# A nanobody interface with a bacterial OB-fold protein

## The starting interface

The starting design is a nanobody (VHH) that rests its CDR2 and CDR3 loops, along with part of its framework, against an OB-fold domain-containing protein from a Verrucomicrobiota bacterium.

Target sequence, possibly one domain of the protein: MKAASFAISVALWLLSPALSQAQQPVPVTEAGQHVGQDVLVHGTVENVQLQQDGNLRISFTETNQPDGFSALIVKGTGLDADPRLTFLPKHEMQLQGKVEMDGGRPEIKVTSRDQIVKPPEWQK

Starting nanobody: QVQLVETGGGLVQPGGSLKLSCAASGSTSSINGMGWYRQAPGKQRELVATMIRNGSTYSEDSVKGRFTISRDNAKNTVYLQMNSLKPEDTAVYYCNAFIYGPVSRQYWGQGTQVTVSS

Here is the predicted structure of the unmutated complex.
């Protein structure tokens, strides 16, 4: 009986380097492999588009197909009304958050500016 | 190809009120949002308040509760109601219009001076 085996497995899980690996940038093309995980992703912004539901969708050049990774700025957070988002297209950004699936599309919901780790020229 | 015209600046005593207006003309149907920045002498320009087409707003903490942004859609005009004005609100206020999209687009007015002084 077998408590040592469970303890070893639990300890390894609790001491997992996943927190360290979660800090390593993941290209947006690989974000779908991390569903359920909080990761730092990087990619080149293609577009920022106001959706009919009021959210803003950030699309990336590397994943610009209908089921490709995107980021969704949630309406009403104040970030959705921030004109500095107009500086994102054509630039690389890094974004921290939990990858979720929405209708077959991996996405990160953005509710705080702190999730935008490397915005290009976040001025003006 | 958007032109912005600000009005409503002036001199006011601390505790007073002003209402700024910014009318947009030209190719306005694609504007996603409008708002206000300000720049005090020797300071960097800072965002004050904005409103996007769906009604969502943003305001800096230093002005929340005192400044209110509003919009008249029929006139393509945004307003900034400024109440309980303080000397630190003294600045040139610039209207801004912005368009989200694959190409960054922002438009600026010429600015209107607001001076809060005893």
């Amino acid at each position: 009986m077998k408590a040592a085996s469970f303890a070893i497995s639990v300890a390894l899980w609790l001491l997992s380097p996943a927190l360290s690996q979660a800090q390593q940038p993941v290209p947006v093309t690989e974000a779908g492999q991390h569903v359920g995980q909080d990761v730092l992703v990087h990619g080149t912004v293609e577009n920022v588009q106001l959706q009919q539901d009021g959210n803003l969708r950030i699309s990336f050049t590397e994943t610009n197909q209908p089921d490709g990774f995107s980021a969704l700025i949630v309406k009403g957070t104040g970030l959705d009304a921030d004109p500095r988002l107009t500086f994102l297209p054509k630039h690389e950004m890094q974004l921290q958050g939990k990858v979720e699936m929405d209708g077959g599309r991996p996405e990160i919901k953005v509710t705080s500016r702190d999730q935008i780790v490397k915005p290009p020229e976040w001025q003006k | 190809q958007v032109q912005l015209v600000e009005t409503g600046g002036g001199l006011v005593q601390p505790g007073g009120s002003l209402k700024l207006s910014c009318a947009a003309s030209g190719s306005t149907s694609s504007i996603n949002g409008m708002g206000w920045y300000r720049q005090a002498p020797g300071k960097q320009r800072e965002l004050v308040a904005t409103m996007i087409r769906n009604g969502s707003t943003y305001s800096e903490d230093s002005v929340k509760g005192r400044f209110t942004i509003s919009r008249d859609n029929a006139k393509n005009t945004v307003y900034l109601q400024m109440n309980s004005l303080k000397p630190e609100d003294t600045a040139v206020y610039y209207c801004n219009a912005f368009i989200y999209g694959p190409v960054s687009r922002q438009y600026w007015g010429q600015g209107t001076q607001v001076t809060v002084s005893s």

Residues are numbered sequentially along each chain, not by an antibody scheme. All structures and changes in binding described here are computed predictions, with no laboratory measurement behind them.

Target Pro83, in a helical stretch, lies among binder Tyr37, Leu47, Thr50 and Phe98. In CDR2, Ile52 covers target Asp80 and Ala81, and Ser56 hydrogen-bonds to the same aspartate. In CDR3, Tyr100 nestles against target Val48, Leu56, Leu85 and Thr86, Gly101 pairs with a target strand, and Ser104 and Gln106 hydrogen-bond to target Thr86. Each new design is made from, and compared with, the best so far, called the current lead.

## CDR3 along the target strand and helix

The first design carries G101I/R105E and ranks far lower than the start. Binder Gly101 had formed a backbone hydrogen bond with target Val48, while Arg105 only grazed target Thr86. The model cannot place the edited nanobody reliably. A branched side chain may obstruct the close backbone approach, although the charge reversal could also contribute.

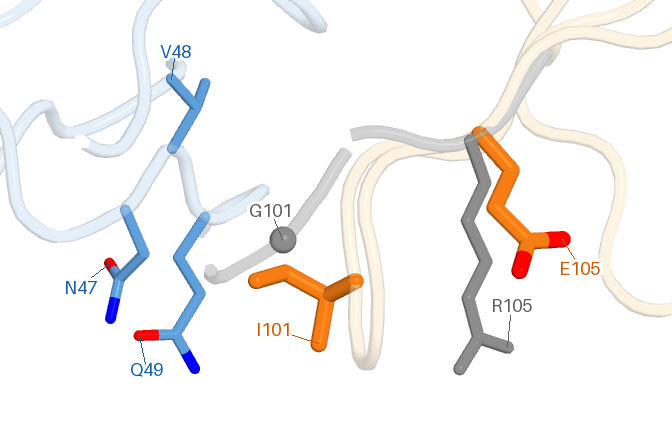
G101I/R105E with target Asn47, Val48 and Gln49, showing old side chains in gray, new ones in orange and target residues in blue. Dashes in these pictures mark polar contacts in a single prediction; some don't hold up in repeat predictions, and the text doesn't count them.

With V103N/Q106H, predicted binding is improved. Binder Val103 scarcely reached target Lys90, whereas the amide of Asn103 hydrogen-bonds to it. His106 gives up the glutamine's bond to the target Pro83 backbone, but keeps the bond to target Thr86 and also rests against that residue. Binder Tyr100 loses contact with target Leu85. The gains apparently outweigh these losses, and both edits enter the current lead.

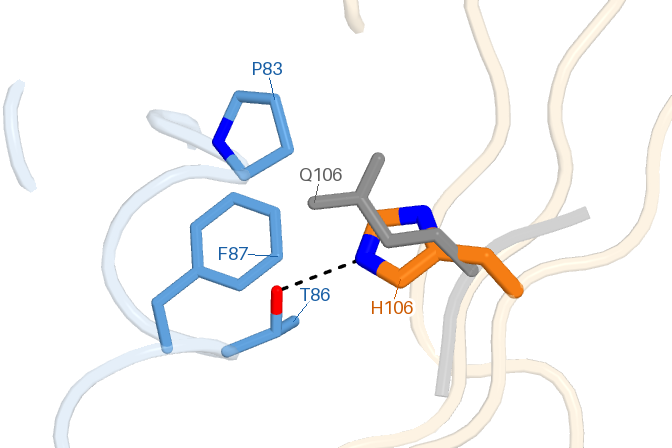
Q106H beside target Pro83, Thr86 and Phe87.

F98G/G101E is predicted to be strongly deleterious. Glycine removes the ring that covered target Pro83 and Thr86, and glutamate adds a charged side chain where the binder backbone met target Val48. No dependable complex emerges, and either change could be responsible.

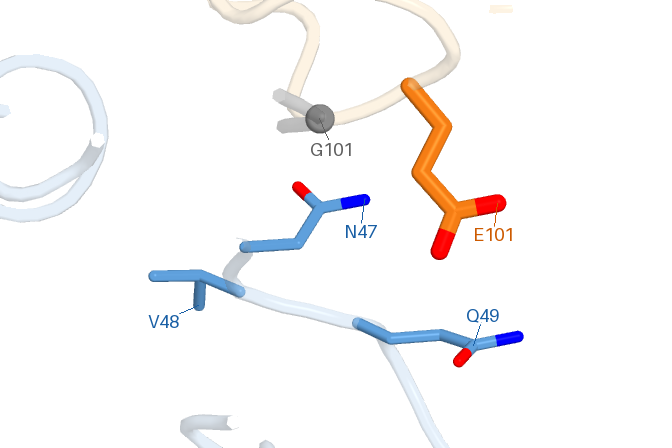
G101E with target Asn47, Val48 and Gln49.

## Around the helical stretch

The design with I52T/G101A is much less likely to bind, by the model. The smaller, more polar Thr52 retains contact with target Ala81 but not Asp80. Ala101 touches target Asn47 and Val48 without making the backbone bond, and binder Pro102, Asn103 and His106 lose contacts with target Asn47, Lys90 and Thr86, respectively. This suggests that even a methyl group at position 101 displaces CDR3, though its effect is not isolated.

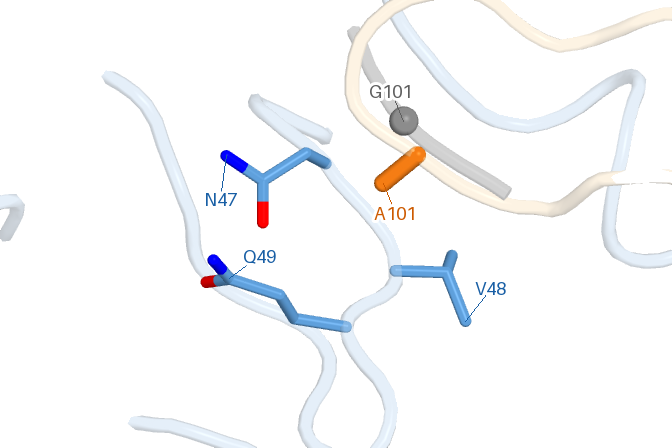
G101A near target Asn47, Val48 and Gln49.

T50H/I52V, in CDR2, reduces predicted binding. His50 still lies against target Pro83 but lacks the threonine's hydrogen bond to the target Ala81 backbone. Val52, one carbon shorter than isoleucine, reaches target Ala81 alone and leaves Asp80. A new contact between binder Tyr58 and target Asp82 does not appear to compensate.

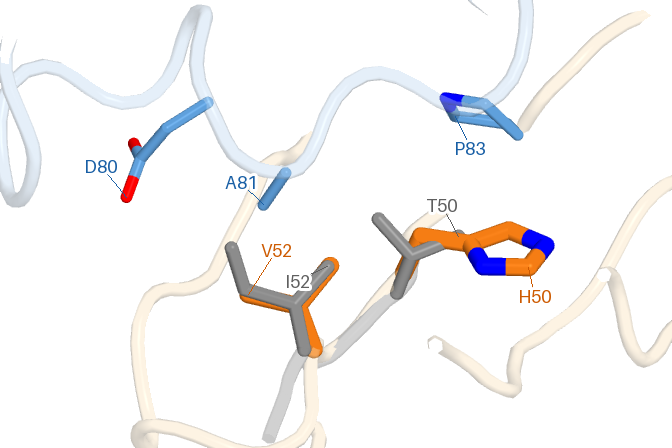
T50H/I52V with target Asp80, Ala81 and Pro83.

After F98R/I99M, in CDR3, the design ranks far below the current lead. Binder Phe98 had offered a flat, nonpolar face to target Pro83 and Thr86, whereas Ile99 merely brushed the latter. Flexible, charged arginine is plausibly a poor substitute for that ring, but the predicted arrangement is too uncertain to show new contacts.

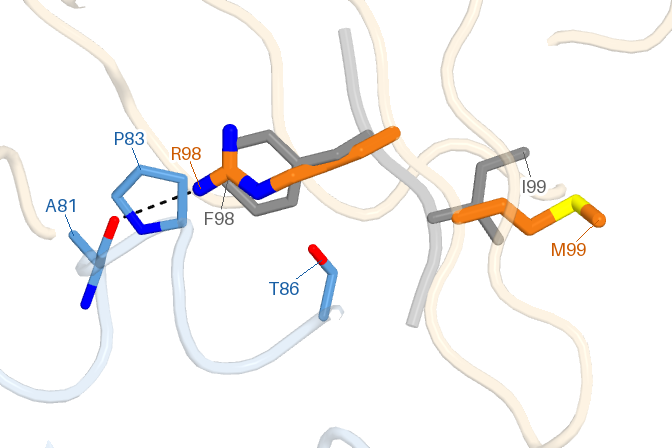
F98R/I99M with target Ala81, Pro83 and Thr86.

## CDR2 and the adjoining target loop

S56W/Y58F greatly reduces predicted binding. In the current lead, Ser56 hydrogen-bonds to target Asp80 and the Gly76 backbone, while Tyr58 touches target Ala81 and bonds to target Arg84. Both hydroxyls and their bonds now disappear. Trp56 leans on target Gly76 and Asp80, Phe58 spreads over target Gly78, Ala81, Asp82 and Arg113, and binder Ile52 parts from target Asp80. Broader aromatic contact seems a poor exchange for these polar bonds.

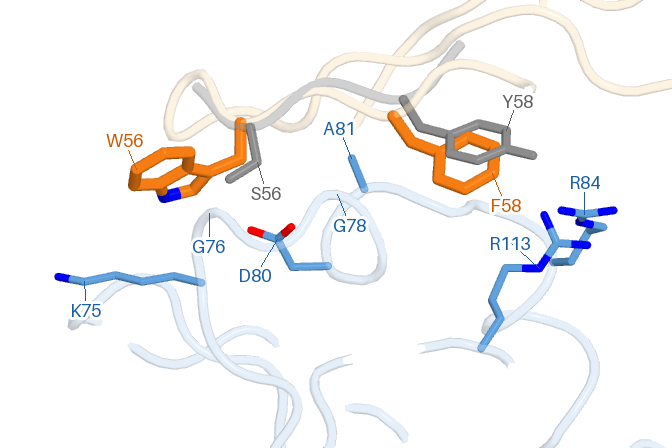
S56W/Y58F among target Gly76, Gly78, Asp80, Ala81, Arg84 and Arg113.

The I52F/S56A design ranks far lower. Phenylalanine puts a rigid ring where isoleucine fitted over target Asp80 and Ala81, and alanine lacks the hydroxyl that linked target Gly76 and Asp80. The model settles on no credible placement, so crowding and lost hydrogen bonds remain inferences.

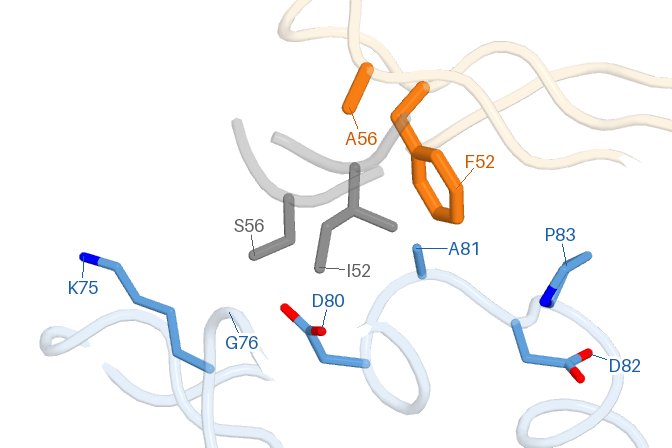
I52F/S56A with target Gly76, Asp80, Ala81 and their neighbours.

With N54W/S56W, binding becomes much less likely, by the model. Binder Asn54 had bonded to the backbone of target Gly54 and touched target Lys75, whereas Trp54 lies against target Leu50. Trp56 again contacts target Gly76 and Asp80 without hydrogen bonding. The repeated loss of the serine's bonds is a likely cause, although the two tryptophans cannot be judged separately.

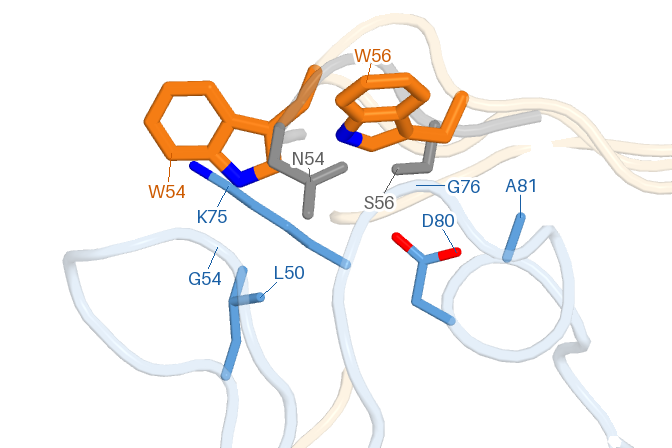
N54W/S56W near target Leu50, Gly54, Lys75, Gly76 and Asp80.

## Both loops at the target strands

N54E/Y100F is predicted to be beneficial. Glu54 trades the asparagine's contacts for one with target Leu50. Phe100 gives up the tyrosine's hydrogen bond to the target Asp80 backbone, but stays against target Val48, Leu56 and Thr86 and, in this prediction, also reaches Leu85. A plain aromatic ring may suit this largely hydrophobic patch, though the gain belongs to the pair. Both edits are carried forward.

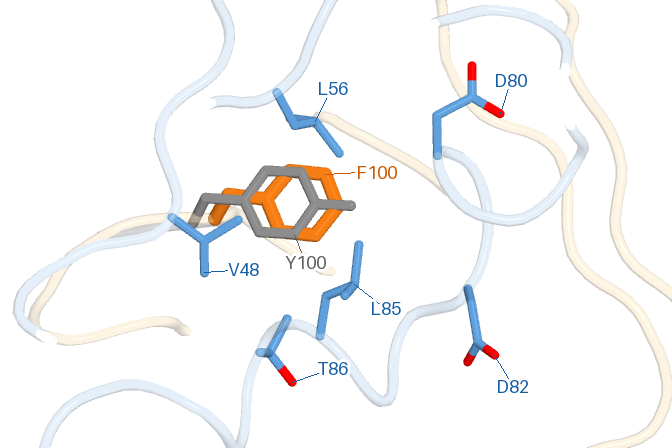
Y100F among target Val48, Leu56, Asp80, Leu85 and Thr86.

The next design, E54T/P102I, ranks higher and becomes the current lead. Thr54 preserves the contact with target Leu50 using a shorter, uncharged side chain. Ile102 rests on target Asn47, as proline did, and adds a hydrogen bond to it through the binder backbone. Proline has no backbone NH and restricts loop shape, so its removal may be what permits this bond.

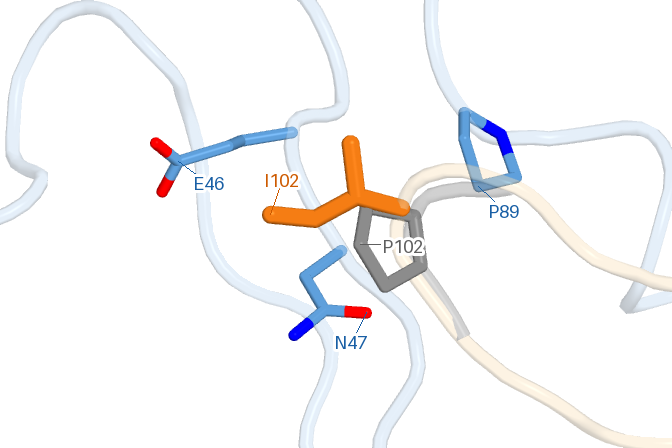
P102I beside target Glu46, Asn47 and Pro89.

Under G101P/I102D, predicted binding falls sharply. Pro101 touches target Asn47, Val48 and Gln49, but the backbone bond to Val48 is gone, consistent with proline's inability to donate one. Asp102 hardly meets target Asn47, and binder Asn103 loses its bond to target Lys90. This stretch of CDR3 appears to have lost its alignment with the strand.

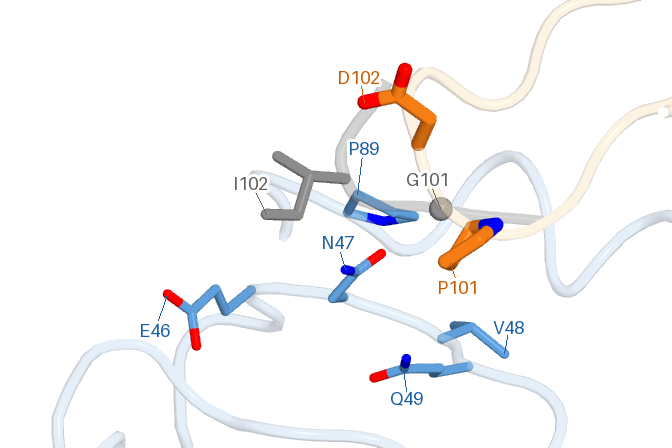
G101P/I102D with target Glu46, Asn47, Val48, Gln49 and Pro89.

## From target Asp80 to the strand edge

S56F/I102N ranks below the current lead. Asn102 keeps both kinds of contact that isoleucine made with target Asn47. Phe56, however, replaces the serine's hydrogen bonds with packing against target Lys75 and Gly76, and binder Ile52 no longer reaches target Asp80. The contacts point toward position 56 without excluding a cost at 102.

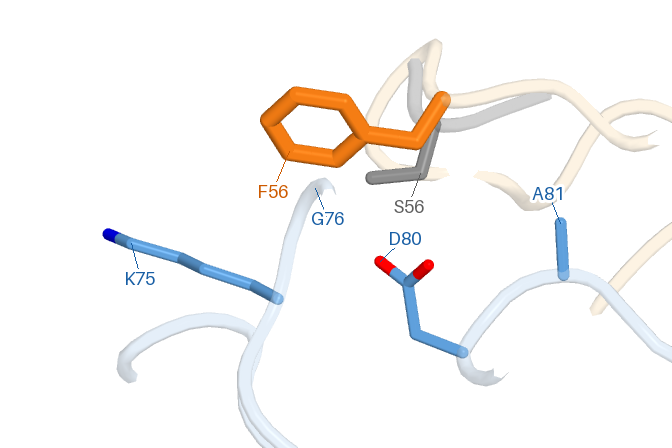
S56F near target Lys75, Gly76, Asp80 and Ala81.

The combination S56N/I102E is predicted to be deleterious. Asn56 touches and hydrogen-bonds to target Asp80 but misses the target Gly76 backbone. Glu102 retains the backbone bond to target Asn47, yet its side chain now lies against target Glu46. Repulsion between the two carboxylates and the missing CDR2 bond could each contribute.

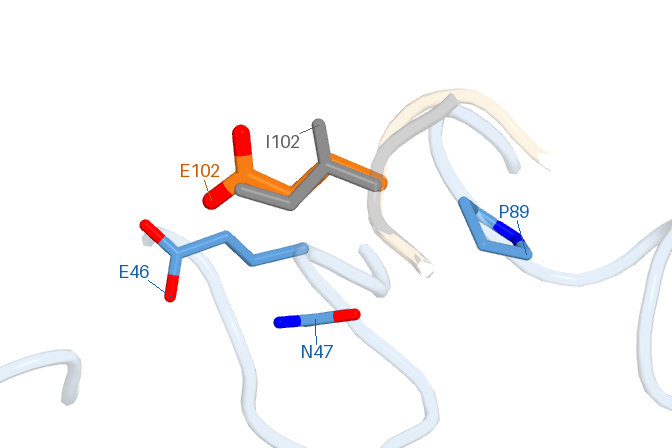
I102E with target Glu46, Asn47 and Pro89.

I52P/R53Y leaves the design far less likely to bind, by the model. Pro52 keeps contact with target Ala81 but loses Asp80, as threonine and valine did, and may also distort CDR2. Binder Arg53 had lain against target Leu50, whereas Tyr53 finds no consistent partner. Both edits thus remove packing, which probably underlies the drop.

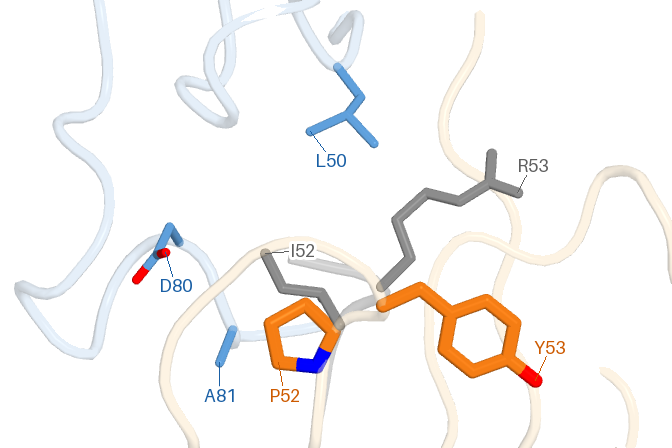
I52P/R53Y with target Leu50, Asp80 and Ala81.

With F100Y/G101M, predicted binding is greatly reduced. Tyr100 keeps the ring's contacts, touches target Leu85 and restores the bond to the target Asp80 backbone, while binder His106 gains contact with target Phe87. Met101, however, loses the backbone pairing and only skims target Asn47, Val48 and Pro89. Because earlier leads accommodate tyrosine, methionine is the likelier source of so large a loss.

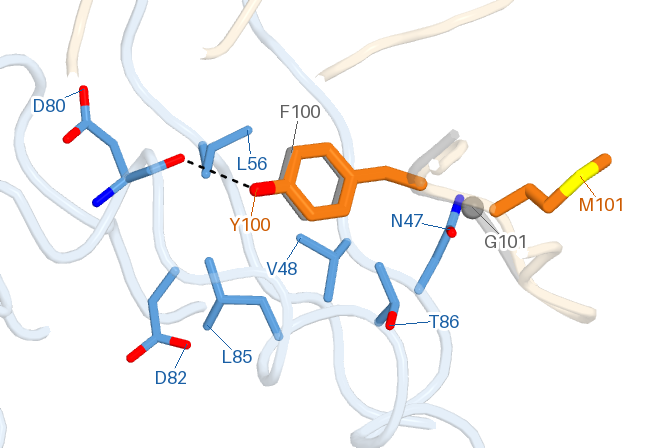
F100Y/G101M among target Asn47, Val48, Leu56, Asp80, Leu85 and Thr86.

## The interface as a whole

The best design overall is the lead produced by E54T/P102I. It differs from the start by N54T/Y100F/P102I/V103N/Q106H, ranks far higher, and has a confidently predicted interface.

Final nanobody: QVQLVETGGGLVQPGGSLKLSCAASGSTSSINGMGWYRQAPGKQRELVATMIRTGSTYSEDSVKGRFTISRDNAKNTVYLQMNSLKPEDTAVYYCNAFIFGINSRHYWGQGTQVTVSS

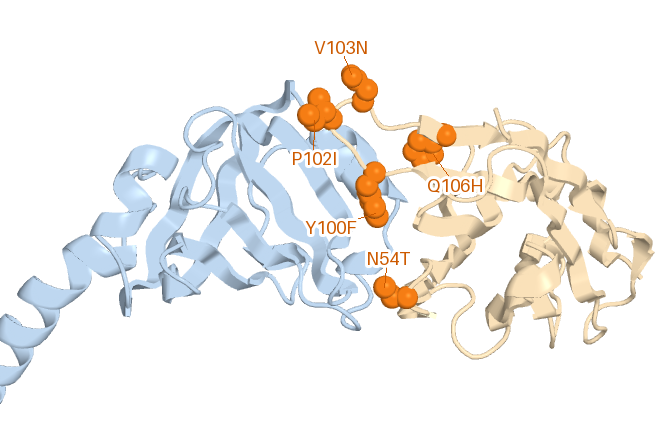
The final complex, with the target in pale blue, the binder in pale orange and side chains that differ from the start as orange spheres.

The predictions favor a binder that pairs its backbone with the target strand while enclosing the neighbouring helical stretch. Because all edits come in pairs, preferences at single positions are inferred. The most consistent is glycine at binder position 101, bonded to target Val48: every design that replaces it ranks far lower. Beside it, the model favors an aromatic ring at 100 for target Val48 and Leu56, an uncharged residue with a free backbone NH at 102, such as isoleucine, and a hydrogen-bond acceptor at 103 for target Lys90.

At the helix, the favored arrangement keeps binder Tyr37, Leu47, Thr50 and Phe98 around target Pro83, with polar Ser104 and His106 bonding to target Thr86. In CDR2, it uses Ile52 to span target Asp80 and Ala81, and Arg53 and Thr54 to meet target Leu50. Hydroxyls suit the polar sites: Thr50 for the target Ala81 backbone, the small Ser56 for target Gly76 and Asp80, and Tyr58 for target Arg84, which also forms a salt bridge with framework Glu60.

The predictions argue against any side chain at binder position 101, loss of the ring at 98, a change of shape at 52, an acidic residue at 102 near target Glu46, and aromatic bulk in place of the hydrogen bonds of binder Ser56.